Client: My target is a polymerase beta nucleotidyltransferase domain-containing protein from Puniceicoccales. What is its site like?

Consultant: It is mostly helical, with hydrophobic side chains bordered by charged ones.

Client: The target sequence is: MSFPKLSNFFEQQSDVCVAFLFGSRARGEAKASDWDFAVCFNGMPGSRLDDLARLERLRAALASVLSSREDCIDLVDLKRAPLNLCITVAEEGEILKGAETLELFRFYQRAWSLQEEFHFRKVNGL

My starting minibinder is: PPLLDDDDDDEELDEKLDEIQPILDMFDYFFRNYPGYPGKFSKMKEYLKEVFEKLKKKRDERKKKK

Backbone model:
């Protein structure tokens, strides 16, 4: 499934280097009501408050583009996300921005390294 | 920034090569150990491999000019 409107939106967000759609809409479920997005911002992480403000501005803009309520938009900062969520995004996420960037490959490397550690712990009773 | 950047200096080029190699190694590991590995990752591996070879060629050409 293709989401050109969303890809165009993220291309205009100069502070976003990588963007994914994931969850039920990425899986193509017809009755999905929520939108699940995951992003990487450019540069070093800011303060926690600055990063939250960037997410809130982005969520509001996405709600406008999609003609949706903000509370139907879930938006995740991949550099701060729990490890299991990063793995979910890596496995099922649809790439909206960043397909030819090193930041995208850094994300996959991190997610797979964590998946390898989890598998190791499970096998060894940790 | 894009992986292929004509404006990369020698240090940036070397840094990209050093970072990409272990990522390619991880693709090889997962491809070998998870036979149902999704097709998108195979395409991504091939793209990254092409980029790596192009960056190596550029580095080698710059070394010949020195």
């Amino acid at each position: 499934m293709s989401f050109p409107k969303l890809s165009n939106f993220f291309e205009q967000q100069s502070d976003v280097c990588v963007a994914f759609l994931f969850g039920s809409r990425a899986r193509g479920e017809a009755k999905a009501s929520d939108w699940d997005f995951a992003v990487c911002f450019n540069g070093m992480p800011g303060s926690r408050l600055d990063d939250l403000a960037r997410l809130e501005r982005l969520r509001a803009a996405l709600a406008s583009v999609l003609s949706s309520r903000e509370d139907c938009i879930d938006l995740v900062d991949l550099k701060r996300a729990p490890l299991n969520l990063c793995i979910t995004v890596a496995e099922e996420g649809e790439i909206l921005k960043g397909a030819e960037t090193l930041e995208l490959f850094r994300f996959y490397q991190r997610a797979w390294s964590l998946q390898e550690e989890f598998h190791f712990r499970k096998v060894n009773g940790l | 920034p894009p992986l292929l950047d004509d404006d990369d200096d020698d240090e940036e080029l070397d840094e990209k090569l050093d970072e990409i190699q272990p990522i390619l190694d991880m693709f090889d590991y997962f491809f070998r150990n998870y036979p149902g590995y999704p097709g998108k990752f195979s395409k991504m591996k091939e793209y990254l491999k092409e980029v790596f070879e192009k960056l190596k060629k550029k580095r080698d050409e710059r070394k010949k000019k020195k």

Consultant: All structures and binding changes here are computed, not measured. Residues numbered up to 66 are the binder's; higher numbers are the target's. Each variant is compared with the parent sequence, the best design so far.

Client: Met44, in the binder's second helix, rests against Phe105 and Tyr108. With leucine in place of Met44, is predicted binding tighter or looser?

Consultant: Tighter, so this becomes the parent sequence. Leucine keeps both contacts and adds Ile95, probably fitting this hydrophobic patch better, although Lys40 loses its hydrogen bonds to Ala90 and Gly93.

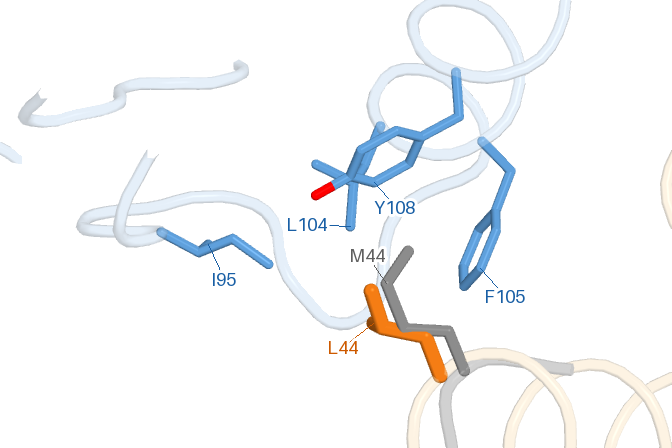
Leucine in place of Met44 near Ile95, Phe105 and Tyr108, with old side chains gray, new ones orange and target residues blue. These views use one predicted model apiece and draw its polar contacts as dashes; a bond that most other predictions lack is treated as absent in the text.

Client: Loop residue Lys40 now hydrogen-bonds to Glu91's backbone. Might alanine in place of Lys40, with asparagine in place of Leu44, be expected to bind more poorly?

Consultant: Yes, far more poorly, and no reliable pose emerges. Losing that bond or putting a polar amide into the hydrophobic patch could be responsible.

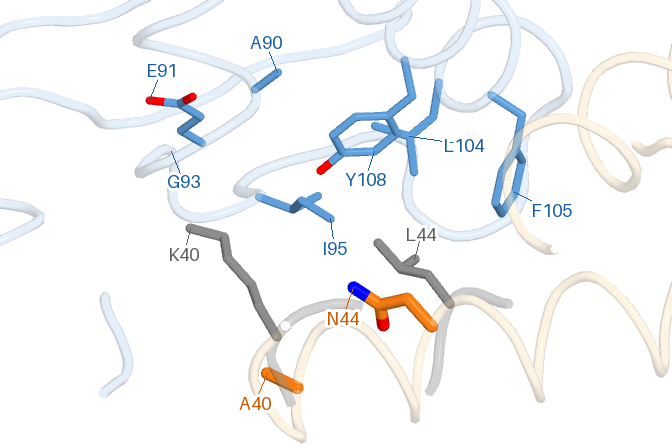
Alanine in place of Lys40 and asparagine in place of Leu44, overlaid on the parent pose near Glu91, Ile95 and Tyr108.

Client: Pro1 grazes Thr101, Leu102 and Glu103; Glu19 touches Leu102 and salt-bridges Arg106; Phe41 meets Tyr108 and Trp112. What is the expected effect of glutamate in place of Pro1, glutamine in place of Glu19 and tryptophan in place of Phe41?

Consultant: It should diminish binding. Glu1 gains backbone hydrogen bonds, but Gln19 reduces the salt bridge to a hydrogen bond, and Trp41 trades Tyr108 for Ala90 and Glu91. Either loss might outweigh the gains.

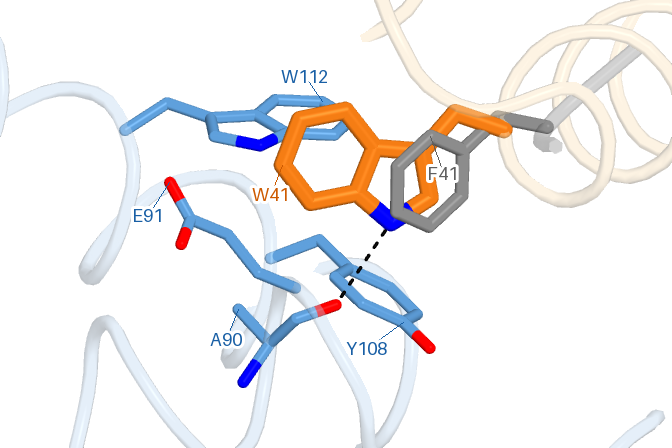
Tryptophan in place of Phe41, with Ala90, Glu91, Tyr108 and Trp112.

Client: Leu48, in the second helix, lies against Phe105. Will phenylalanine in place of Leu48 let the binder engage more strongly?

Consultant: No, much less strongly, the prediction says, with no dependable pose. The ring is probably too bulky for this space.

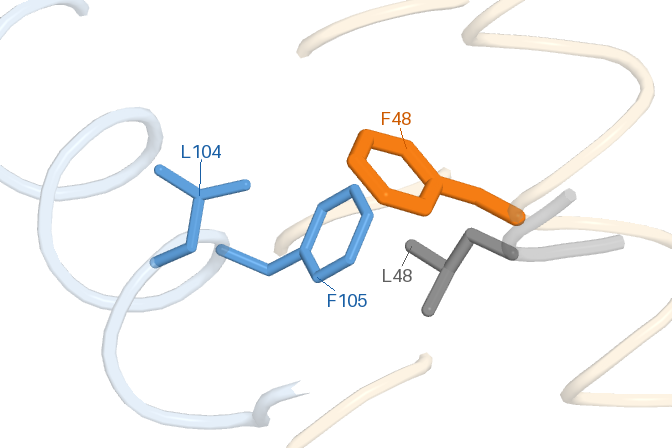
Phenylalanine in place of Leu48, overlaid on the parent pose near Leu104 and Phe105.

Client: Phe27, in the first helix, contacts Phe105 and Trp112. Where does a variant with tyrosine in place of Phe27, isoleucine in place of Pro1 and phenylalanine in place of Lys40 land relative to the parent sequence?

Consultant: Far below it in predicted binding, without a settled pose. Burying a hydroxyl or losing lysine's hydrogen bond could hurt, but the edits cannot be separated.

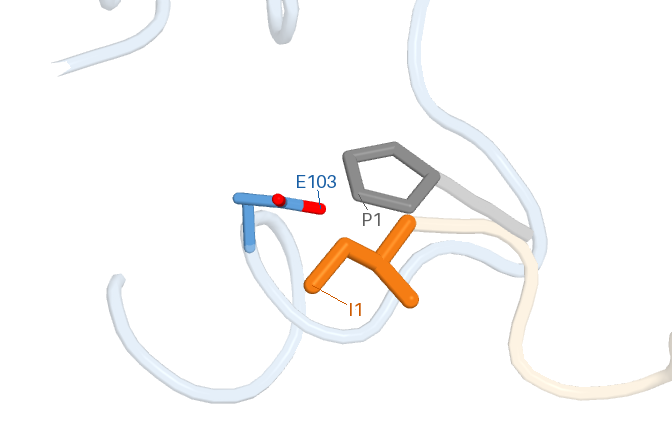
Isoleucine in place of Pro1, beside Glu103.

Client: Ile23 sits against Phe105 and Gln109. What is the expected affinity change with phenylalanine in place of Ile23 and methionine in place of Phe41?

Consultant: A large decrease, leaving the pose uncertain. A ring at 23 may crowd the interface, or methionine may replace the aromatic packing at 41 poorly.

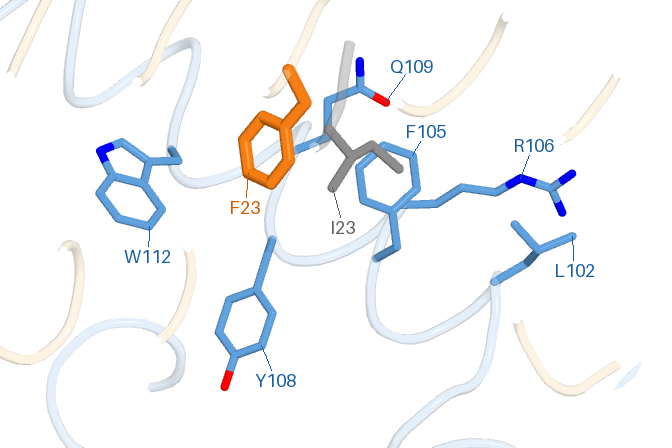
Phenylalanine in place of Ile23, near Phe105, Gln109 and Trp112.

Client: Met26 touches Gln109, Trp112 and Ser113, and Tyr47 touches Glu100 and Phe105. With isoleucine in place of Glu19, arginine in place of Met26 and phenylalanine in place of Tyr47, is predicted binding tighter or looser?

Consultant: Much looser. A salt bridge and a hydroxyl disappear while a positive charge arrives, and without a trustworthy pose the cause stays open.

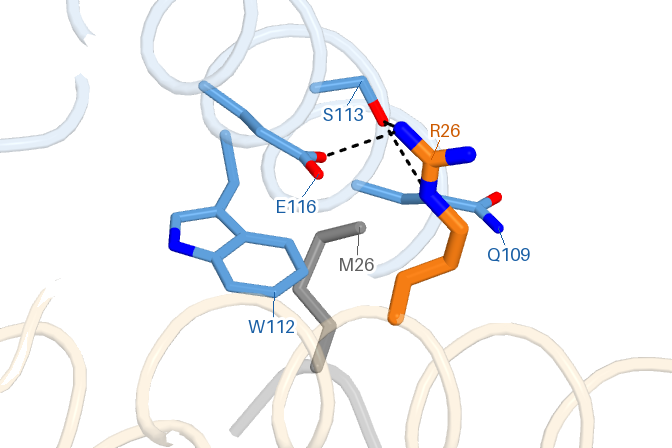
Arginine in place of Met26, near Gln109, Trp112, Ser113 and Glu116.

Client: Leu3, in the opening loop, shares a backbone hydrogen bond with Glu100 and nestles against it, Thr101, Leu102 and Phe105. Might serine in place of Leu3 be expected to bind more poorly?

Consultant: Yes, much poorer binding is expected. Serine makes no lasting contact, the binder shifts, and Tyr29 loses its hydrogen bond to Glu116. Leucine apparently anchors the parent pose.

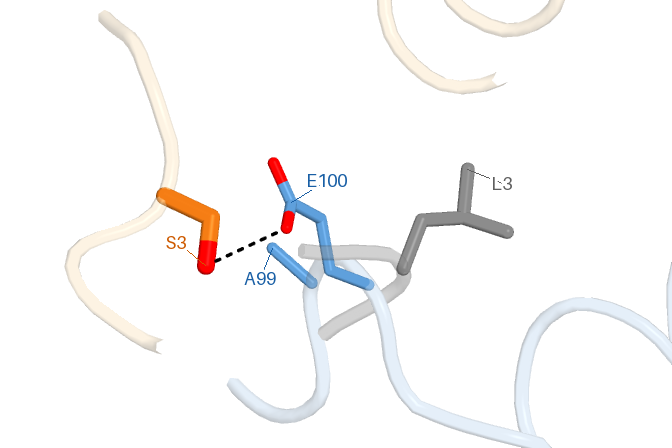
Serine in place of Leu3 near Ala99 and Glu100, with the old binder overlaid on the new pose.

Client: Tyr29 also leans on Glu116. What is the expected effect of phenylalanine in place of Tyr29, glutamate in place of Pro1 and phenylalanine in place of Leu3?

Consultant: It should diminish binding. Phe3 keeps the packing but not the backbone bond, Phe29 cannot hydrogen-bond to Glu116, and Glu1 approaches the like-charged Glu103. Each could contribute.

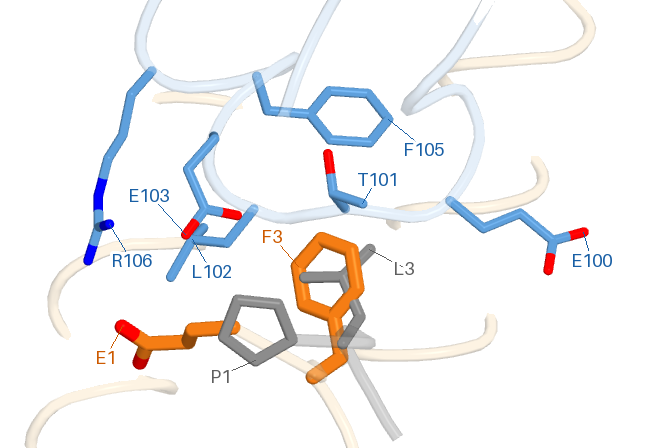
Phenylalanine in place of Leu3 and glutamate in place of Pro1, near Glu100, Leu102, Glu103 and Phe105.

Client: Phe27 still contacts Phe105 and Trp112, and Lys40 bonds to Glu91. Will methionine in place of Phe27 and arginine in place of Lys40 let the binder engage more strongly?

Consultant: Yes, more strongly by prediction, and both edits are carried forward. Met27 touches only Trp112, while Arg40 keeps the backbone bond. These contacts don't explain the gain.

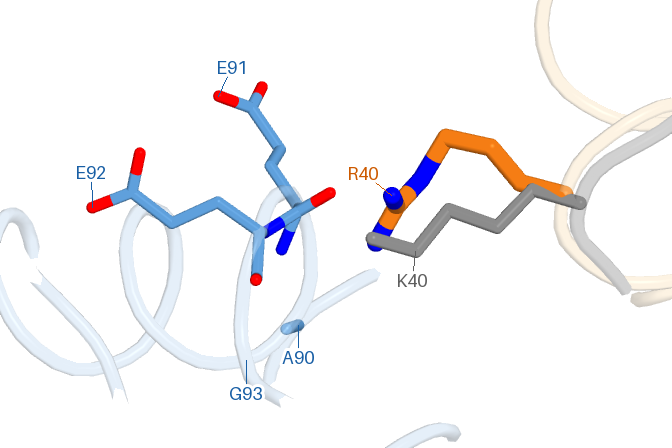
Arginine in place of Lys40, near Ala90, Glu91, Glu92 and Gly93.

Client: Pro2 only brushes Glu100 and Thr101. Where does asparagine in place of Pro2 land?

Consultant: On par in predicted binding, so the parent sequence stays. Asparagine makes equally faint contact, suggesting this position contributes little.

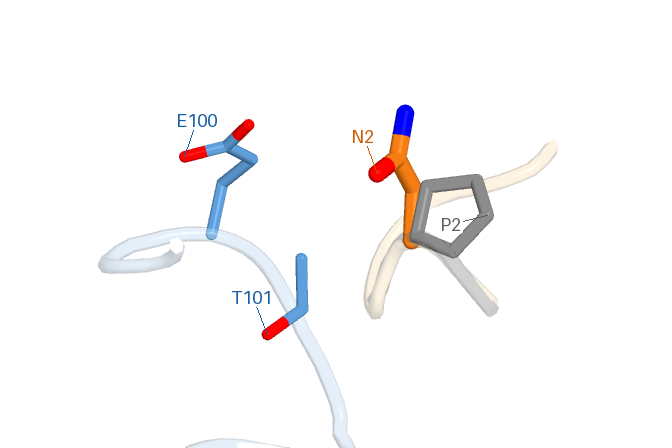
Asparagine in place of Pro2, beside Glu100 and Thr101.

Client: Leu3 retains its contacts, Met27 meets Trp112, and Tyr37 touches Trp112 and hydrogen-bonds to Gln115. What affinity change is expected from phenylalanine in place of Leu3, lysine in place of Met27 and phenylalanine in place of Tyr37?

Consultant: A large decrease, with no credible pose. Burying lysine's charge or losing the Gln115 bond may be costly, and Phe3 again accompanies a decline.

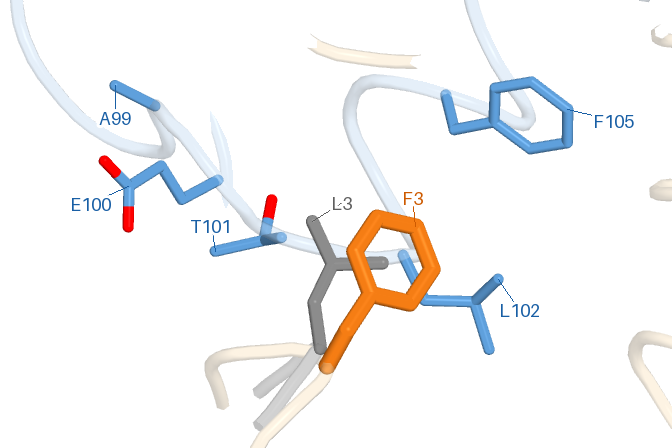
Phenylalanine in place of Leu3, near Glu100, Thr101, Leu102 and Phe105.

Client: Glu19 still pairs with Arg106, Met26 lies against Gln109, Trp112 and Ser113, and Asn33 has no stable contact. With isoleucine in place of Glu19, arginine in place of Met26 and glutamine in place of Asn33, is predicted binding tighter or looser?

Consultant: Tighter, giving a new parent sequence. The binder shifts: Ile19 meets Phe105 and Gln109, while Arg26 hydrogen-bonds to Ser113 and salt-bridges Glu116. Gln33 stays unengaged. Glu15 takes over Arg106, and Lys16 replaces Leu3 in bonding to Glu100's backbone, which probably compensates for the losses. Ile19 and Arg26 fared badly alongside Phe47, casting suspicion on that edit, though the background also differed.

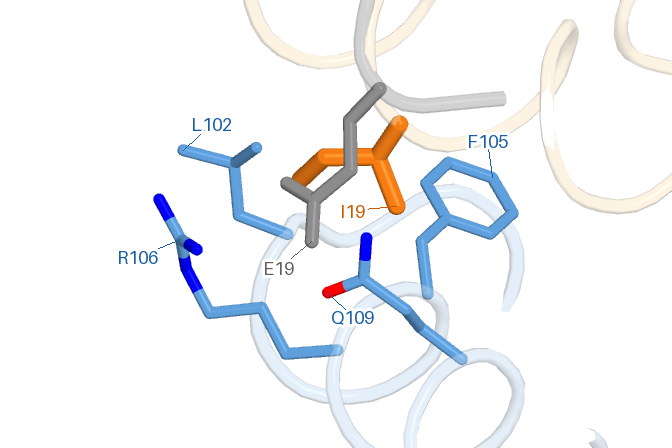
Isoleucine in place of Glu19 near Phe105, Arg106 and Gln109, with the old binder overlaid on the new pose.

Client: In the second helix, Lys43 bonds to Gly93's backbone and salt-bridges Glu94, while Lys54 pairs with Glu100. Might valine in place of Lys43 and proline in place of Lys54 be expected to bind more poorly?

Consultant: No, binding should be similar, and neither is adopted. Both positions lose contact, while Phe41 gains Ile87. Perhaps these salt bridges add little because water competes for the charges.

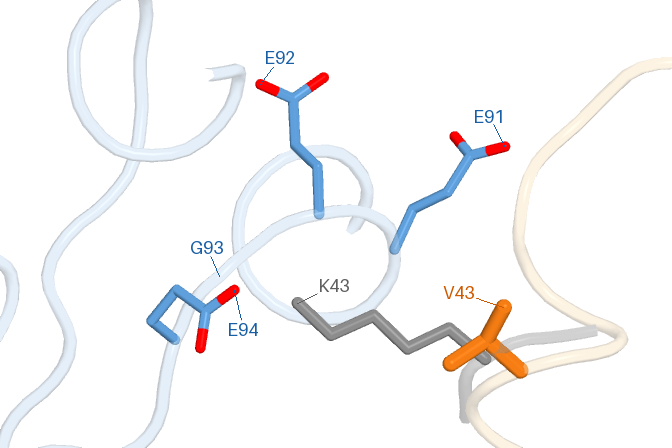
Valine in place of Lys43, near Glu92, Gly93 and Glu94.

Client: In the first helix, Ile20 touches Phe105, while Asp7 and Pro22 make no consistent contact. What is the expected effect of asparagine in place of Asp7, valine in place of Ile20 and aspartate in place of Pro22?

Consultant: It should enhance binding, and all three are kept. Val20 retains Phe105, Asp22 hydrogen-bonds to Gln109, and Asn7 remains free. Phe41 picks up Ile87 and Leu55 reaches Phe105. The new bond may help, as may removing a helix-disrupting proline, but no edit is isolated.

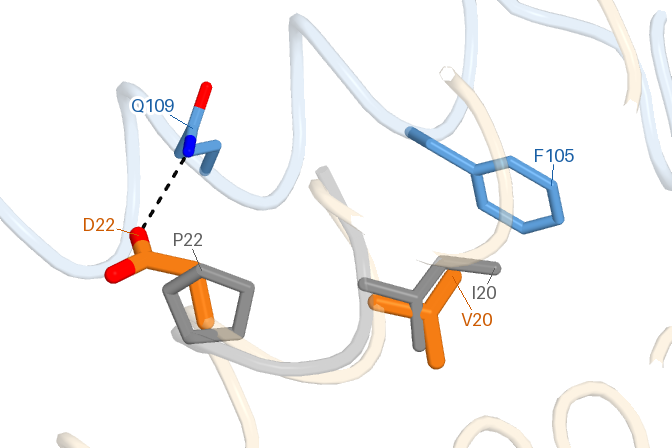
Valine in place of Ile20 and aspartate in place of Pro22, with Phe105 and Gln109.

Client: Leu55 now touches Phe105; Asp14 and Lys58 lack steady partners. Will alanine in place of Asp14, methionine in place of Leu55 and arginine in place of Lys58 let the binder engage more strongly?

Consultant: No, about as strongly in the prediction, so the parent sequence stands. Met55 keeps Phe105 and Ala14 stays unengaged. Arg58 salt-bridges Glu100, possibly to little effect because Lys54 already pairs with it in the parent.

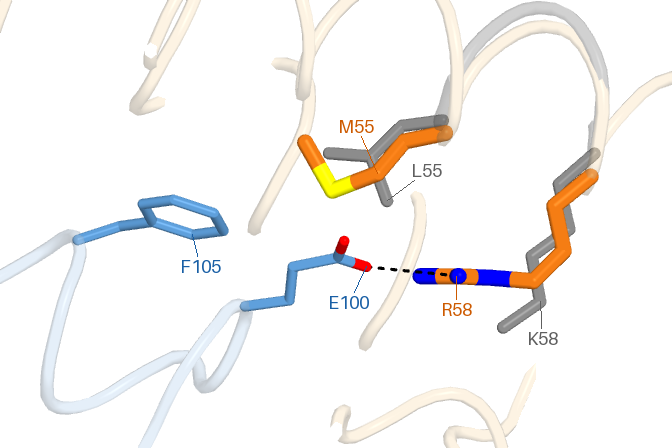
Methionine in place of Leu55 and arginine in place of Lys58, with Glu100 and Phe105.

Client: Which design is best overall?

Consultant: The one carrying Asn7, Ile19, Val20, Asp22, Arg26, Met27, Gln33, Arg40 and Leu44. It is predicted to bind far better than the start, with a confidently modelled interface.

Its sequence is: PPLLDDNDDDEELDEKLDIVQDILDRMDYFFRQYPGYPGRFSKLKEYLKEVFEKLKKKRDERKKKK

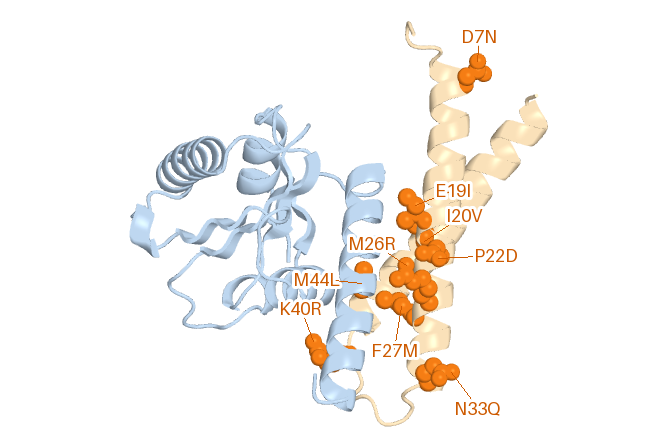
The final complex, with the target pale blue, the binder pale orange and side chains differing from the start as orange spheres.

Client: What does this target want from a binder?

Consultant: The predictions favor hydrophobic cover for the target's Phe105, Tyr108 and Trp112: aliphatic side chains at binder positions 19, 20, 23, 44 and 48, methionine at 27, and aromatics at 30, 41 and 47. Around that core, they favor Glu15 facing Arg106, Asp22 facing Gln109, Arg26 facing Glu116, Tyr37 facing Gln115 and Arg40 facing Glu91, though none is tested alone.

The clearest things to avoid are phenylalanine at 48 and, while the opening loop anchors the pose, serine at 3. Combined edits also caution against a ring at 23, lysine at 27, asparagine at 44 and removing tyrosine hydroxyls. Salt bridges from 43, 54 and 58 appear to matter less.